# Mutations in a minibinder against Leptospira ClpS

The target was the ATP-dependent Clp protease adapter protein ClpS from Leptospira interrogans serogroup Icterohaemorrhagiae serovar Lai.

Target sequence: MSDIFRFDTEEQTLTKEKIKLKKPSKYRVIILNDDFTPMEFVVWILQMVFHRSRAESQQIMLKAHITGKALCGVYSHDVARTKVAQVQQLAEQHGYPLHCTMEVEEGEEES

Starting binder sequence: GLLDRPRFRPMSDDEEDILDFARDILQSAEDVRDDESESAKELRELVAGFVEYVPEYLKELRRRQQ

In silico complex, binder last:
Amino acid sequence: MSDIFRFDTEEQTLTKEKIKLKKPSKYRVIILNDDFTPMEFVVWILQMVFHRSRAESQQIMLKAHITGKALCGVYSHDVARTKVAQVQQLAEQHGYPLHCTMEVEEGEEES
Amino acid sequence: GLLDRPRFRPMSDDEEDILDFARDILQSAEDVRDDESESAKELRELVAGFVEYVPEYLKELRRRQQ
């Protein structure tokens, strides 16, 4: 009947899982709250550097504002490093202490 | 809220500009009020916290202006 088709589907799923495990690590790019950087500047950064919509940028800004930090995006190592550098350069150019960091994403395990 | 944590600040000290910025944020939450996704729920929660912040900030701003 269709047993071969179902096997092929399961095999493709297992193969995708193995490929995912072999991929290079991804990195979380995070902004940190402070009491000198304007909210509008943070929203602008998220739109310009991280290509977020206005609503997404407001959400990320508010999360950092209320909770202390927020995830801007997840990228390959080199892209994440470029994003961090771009934020730091723009913040310095405008005289703001906005801090941006990156960390390896270890598959969401939290203790 | 927790007033001992650092907080981003509005760019303008003009009350009308601050209210315009707040109104834009409130509109973003309203645009997704029927969205049941976890992202939309989080946005609405964050906006609720922001609504508490704005009145207190405006009080402080007016106190500075005497």

Every structure and every effect on binding described here came from computation, and none was measured in an experiment.

1. Methionine in place of Phe8, together with alanine in place of Leu43, gave a large predicted loss. In the starting binder, Phe8 reached from a loop into a pocket that included the target's Met39, Val42, Met61 and Leu98, while Leu43, in the second helix, lay against target Gln59. The mutant could not be placed reliably on ClpS. Both mutations reduced nonpolar bulk, but their effects could not be separated.

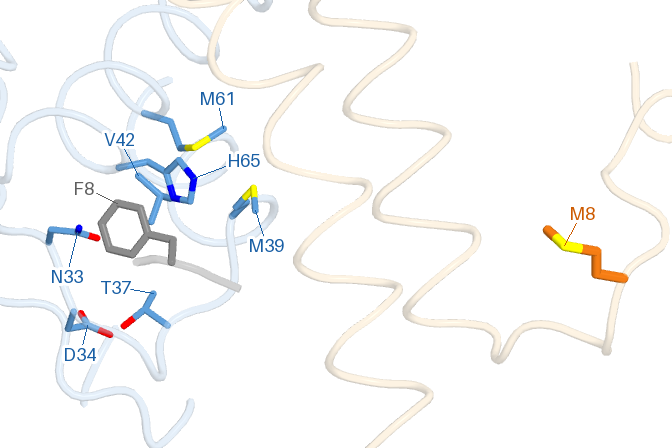
Methionine (orange) in place of binder Phe8 (gray), overlaid on the parent's pose, with target residues in blue, including Met39, Val42 and Met61. Dashes in these pictures mark polar contacts in a single prediction; some don't hold up in repeat predictions, and the text doesn't count them.

2. Tyrosine in place of Phe8 was strongly disfavored by the calculation. The parent's ring sat among largely nonpolar side chains, with its backbone hydrogen-bonded to target Asn33 and His65; the mutant had no dependable binding mode. Tyrosine adds only a hydroxyl, so the pocket probably lacked either room or a hydrogen-bonding partner for that group.

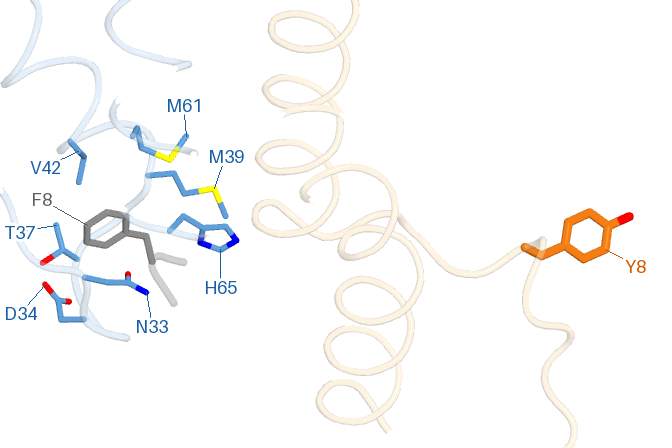
Tyrosine in place of binder Phe8, overlaid on the parent's pose among target Asn33, Met39, Val42, Met61 and His65.

3. With glutamate in place of Pro6, the modelled interaction became much weaker. This loop proline had rested against target Asp34 and made a backbone hydrogen bond to target Asn33. No trustworthy complex emerged for the mutant. Losing proline's rigidity may have loosened the loop, and a negative charge near the target's Asp34 and Asp35 may have been repelled.

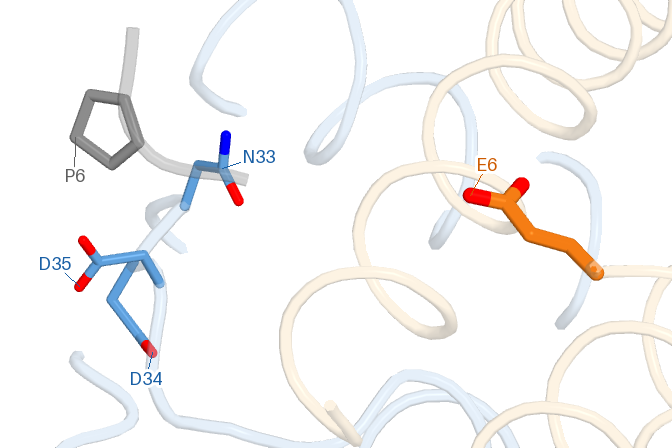
Glutamate in place of binder Pro6, superimposed on the parent's pose beside target Asn33, Asp34 and Asp35.

4. Phenylalanine in place of Leu46 was computed to be highly unfavorable. From the second helix, the leucine had fitted against the target's Gln59, Leu62, Lys63 and Ile66, whereas the mutant's position on ClpS was uncertain. Both side chains are hydrophobic, which suggested a problem of shape: a larger, rigid ring may not fit between the two helices.

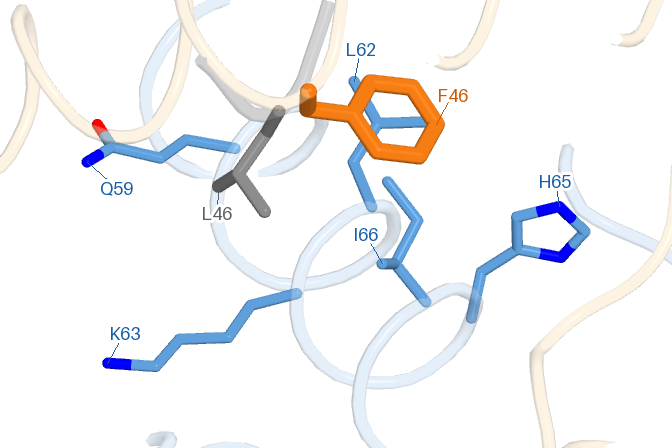
Phenylalanine in place of binder Leu46, overlaid on the parent's pose near target Gln59, Leu62, Lys63 and Ile66.

5. Proline in place of Glu38 and asparagine in place of Ser39, both in the second helix, produced a predicted gain. Position 38 had no persistent target contact before or after. Asn39 kept serine's backbone hydrogen bond to target Gln59 and added one through its side chain, while binder Ile25 lost contact with target Leu62. The pairing of two amides was a plausible cause, but an effect of proline on the backbone could not be excluded. Both mutations entered the parent sequence.

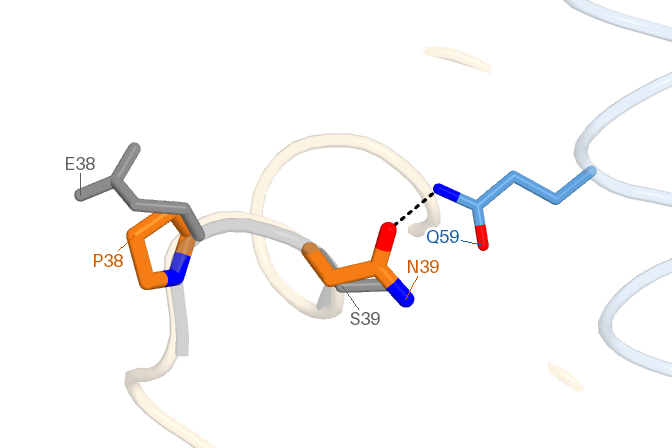
Proline in place of binder Glu38 and asparagine in place of binder Ser39, shown with target Gln59.

6. Phenylalanine in place of Leu43 strengthened the modelled interaction. Like the leucine, the ring lay against target Gln59, and elsewhere binder Phe8 lost its backbone hydrogen bond to target Asn33 and its packing against target Asp34. These contacts did not explain the gain, although a flat ring might cover the glutamine more fully. Phe43 was carried forward in the parent sequence.

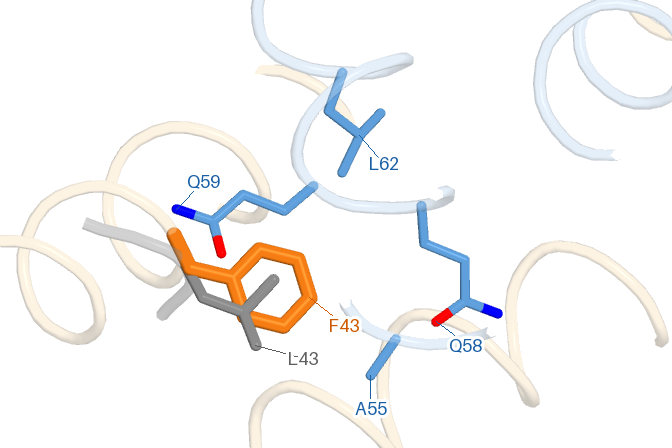
Phenylalanine in place of binder Leu43, with target Ala55, Gln58, Gln59 and Leu62.

7. Alanine in place of Val47 led to a predicted loss. Either residue, in the second helix, only grazed target Leu62. Elsewhere, the side-chain hydrogen bond from binder Asn39 to target Gln59 disappeared, as did the contact of binder Tyr53 with target Met39. New contacts of binder Phe8 with target Asp34 and binder Phe43 with target Ala55 evidently did not compensate. Valine may have helped to position its helix, and it was retained.

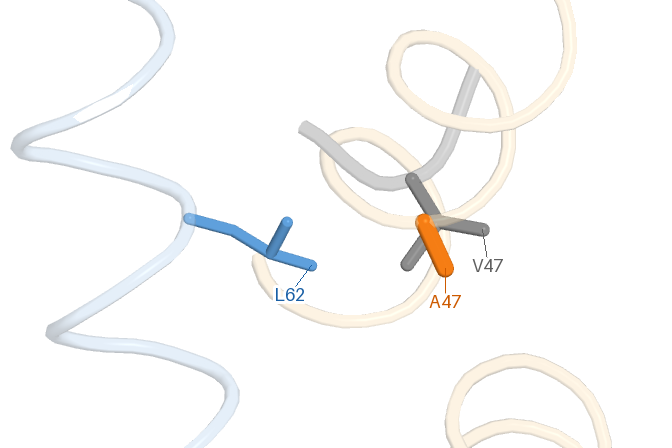
Alanine in place of binder Val47, next to target Leu62.

8. The calculation strongly disfavored histidine in place of Phe21 combined with phenylalanine in place of Leu46. Phe21, in the first helix, had covered target Met39, Glu40 and Met61, and Leu46 had met target Leu62, Lys63 and Ile66. The double mutant found no reliable placement. Because Phe46 alone had been damaging in mutant 4, this result said little about the histidine.

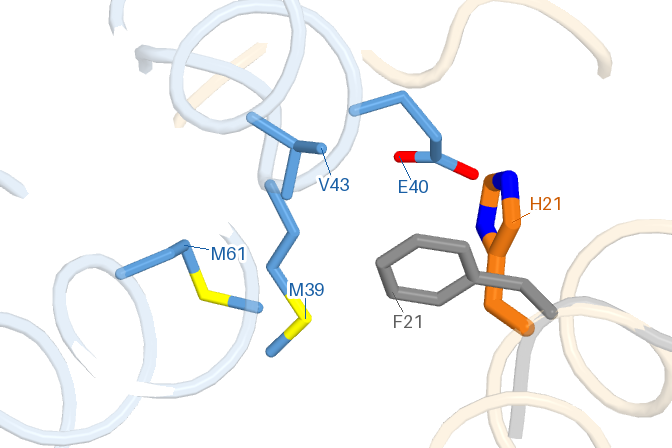
Histidine in place of binder Phe21, overlaid on the parent's pose with target Met39, Glu40, Val43 and Met61.

9. Tyrosine in place of Asp24 made the modelled interaction far weaker. The aspartate, in the first helix, had formed a salt bridge with target Arg54 and a hydrogen bond with target Gln58. The mutant's binding geometry was too uncertain to assign contacts. Either the loss of charge or the arrival of a bulky ring at this polar site could have been responsible.

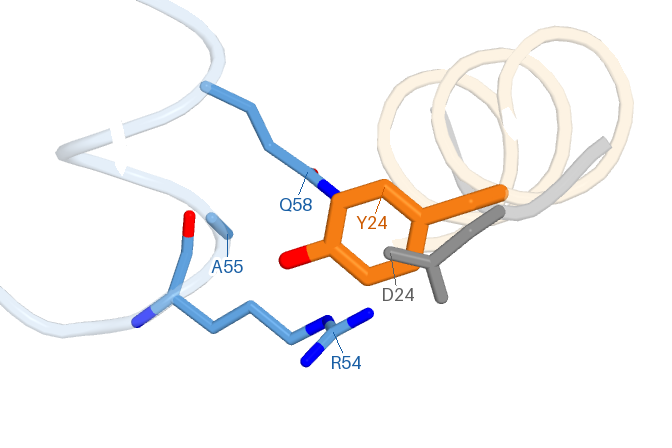
Tyrosine in place of binder Asp24, superimposed on the parent's pose near target Arg54, Ala55 and Gln58.

10. Histidine in place of Phe21, this time alone, caused a large predicted loss. No well-defined complex was obtained, so each mutation in mutant 8 had now proved damaging without the other. Histidine keeps a flat ring but is smaller and more polar than phenylalanine, and it was probably a poor partner for the target's Met39 and Met61.

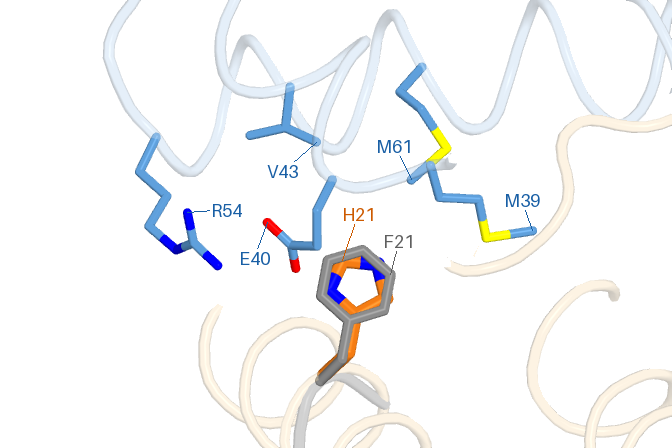
Histidine in place of binder Phe21, with target Met39, Glu40, Val43, Arg54 and Met61.

11. A mutant with tyrosine in place of Arg7 and lysine in place of Phe43 was computed to be very unfavorable. In the parent, Arg7 of the loop lay against target His65 and made a backbone hydrogen bond to target Asp35, while Phe43 touched target Gln59. The mutant could not be positioned with any certainty. The cause may have been a disturbed loop, a charge where a ring had been, or both.

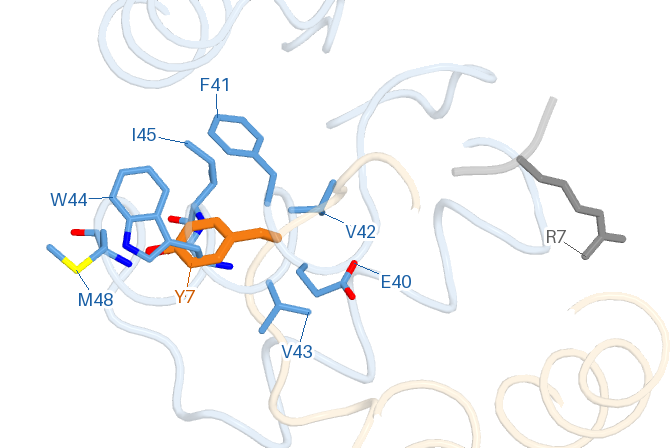
Tyrosine in place of binder Arg7, overlaid on the parent's pose, with target residues including Glu40, Phe41, Val42 and Trp44.

12. Alanine in place of Met11 was favored by the calculation. The smaller loop residue still touched target Pro38 and Glu40 and kept the backbone hydrogen bond to the latter. Binder Phe8 recovered its hydrogen bond to target Asn33 and its packing against target Asp34, and binder Arg9 left target Phe36 to bond with the backbone of target Asp35. Trimming the side chain may have let the loop settle more closely. This mutant became the parent sequence.

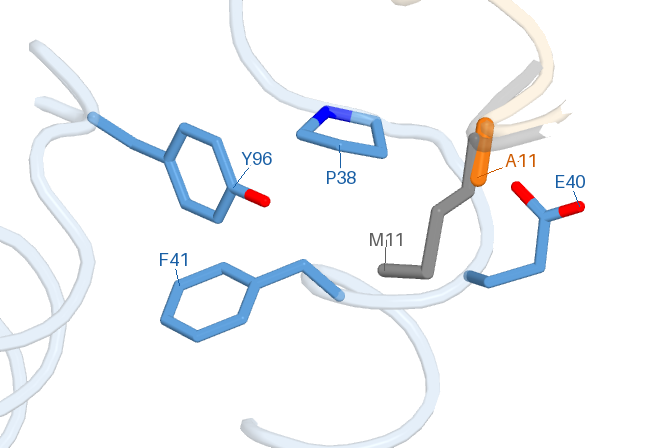
Alanine in place of binder Met11, with target Pro38, Glu40, Phe41 and Tyr96.

13. Threonine in place of Asp24 left the modelled interaction essentially unchanged. The salt bridge to target Arg54 gave way to simple packing, and the hydrogen bond to target Gln58 survived. The charge therefore seemed dispensable, and tyrosine in mutant 9 had more likely suffered from its bulk or from losing that hydrogen bond. The parent sequence kept Asp24.

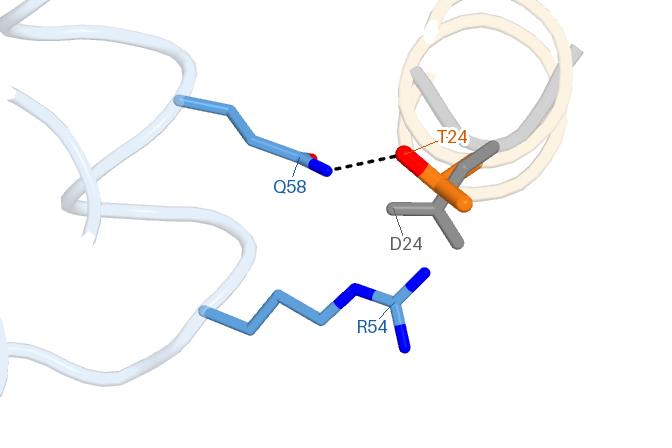
Threonine in place of binder Asp24, beside target Arg54 and Gln58.

14. Arginine in place of Phe21 resulted in a large predicted loss. It still touched target Glu40, though without a salt bridge, and no longer contacted target Met39 or Met61. In the binder's loop, Pro10 also lost target Met39, and Arg9 shifted from target Asp35 to Phe36 and Pro38. Together with the histidine mutant, this implied that nonpolar cover for the methionines mattered more than a positive charge near the glutamate.

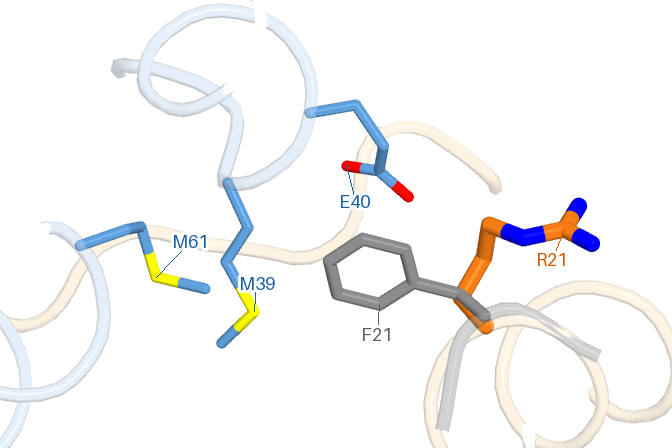
Arginine in place of binder Phe21, with target Met39, Glu40 and Met61.

15. With isoleucine in place of Phe43, the modelled interaction weakened. The ring had by now been touching target Gln58 as well as Gln59, but isoleucine reached only Gln59. Binder Ser28 lost its hydrogen bond to the first glutamine and binder Asn39 its bonds to the second, although binder Ile25 regained target Leu62. The ring thus appeared to support the surrounding polar contacts better than this smaller, branched side chain.

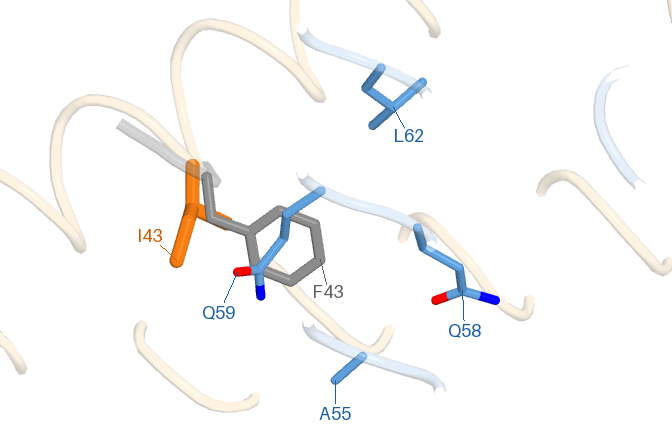
Isoleucine in place of binder Phe43, with target Ala55, Gln58, Gln59 and Leu62.

16. Threonine in place of Phe8 was heavily disfavored by the calculation. It preserved the backbone hydrogen bonds and added side-chain bonds to target Asn33 and His65, but its packing was reduced to target Thr37. The ring's contacts with target Met39, Val42, Met61, Leu98 and others were gone. Extra hydrogen bonds apparently could not make up for an unfilled hydrophobic pocket.

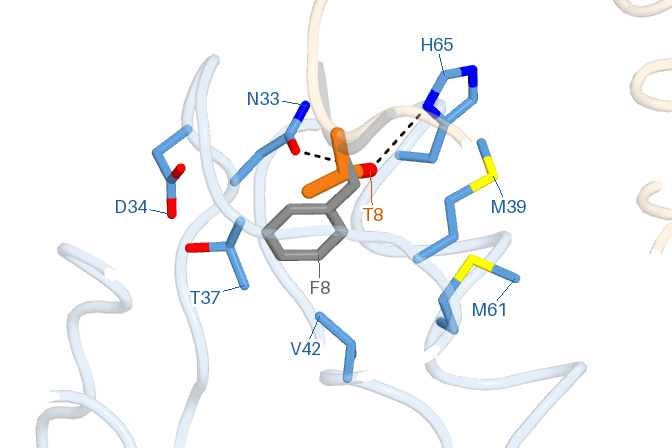
Threonine in place of binder Phe8, among target Asn33, Thr37, Met39, Val42, Met61 and His65.

The best design overall was mutant 12, a large predicted gain over the start. It carried alanine in place of Met11, proline in place of Glu38, asparagine in place of Ser39 and phenylalanine in place of Leu43.

Final binder sequence: GLLDRPRFRPASDDEEDILDFARDILQSAEDVRDDESPNAKEFRELVAGFVEYVPEYLKELRRRQQ

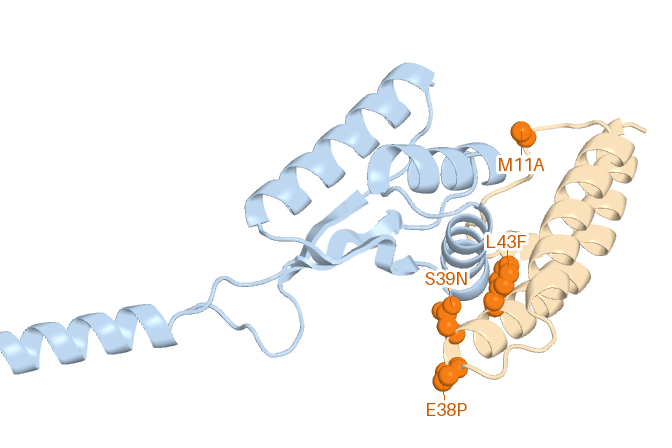
The whole final complex, with the target in pale blue, the binder in pale orange and the side chains that differ from the start as orange spheres.

Against this target, the predictions favored a loop that placed Phe8 in the hydrophobic pocket and hydrogen-bonded to ClpS through its backbone. Neither tyrosine nor threonine could stand in for that ring. Within the same loop, proline was much preferred to glutamate at position 6, and alanine was preferred to methionine at position 11.

On the binder's helices, the predictions favored nonpolar side chains of particular shapes: Phe21 over target Met39 and Met61, Phe43 against target Gln58 and Gln59, and Leu46 against target Leu62 and Ile66. Val47 was worth keeping despite its marginal contact. Position 24 suited a small polar residue, aspartate or threonine, able to bond with target Gln58. Pro38 and Asn39 were favored as a pair, with the asparagine bonding to target Gln59. The mutations computed to be worth avoiding on these helices were polar or charged residues at position 21, bulky rings at positions 24 and 46, and smaller side chains at positions 43 and 47.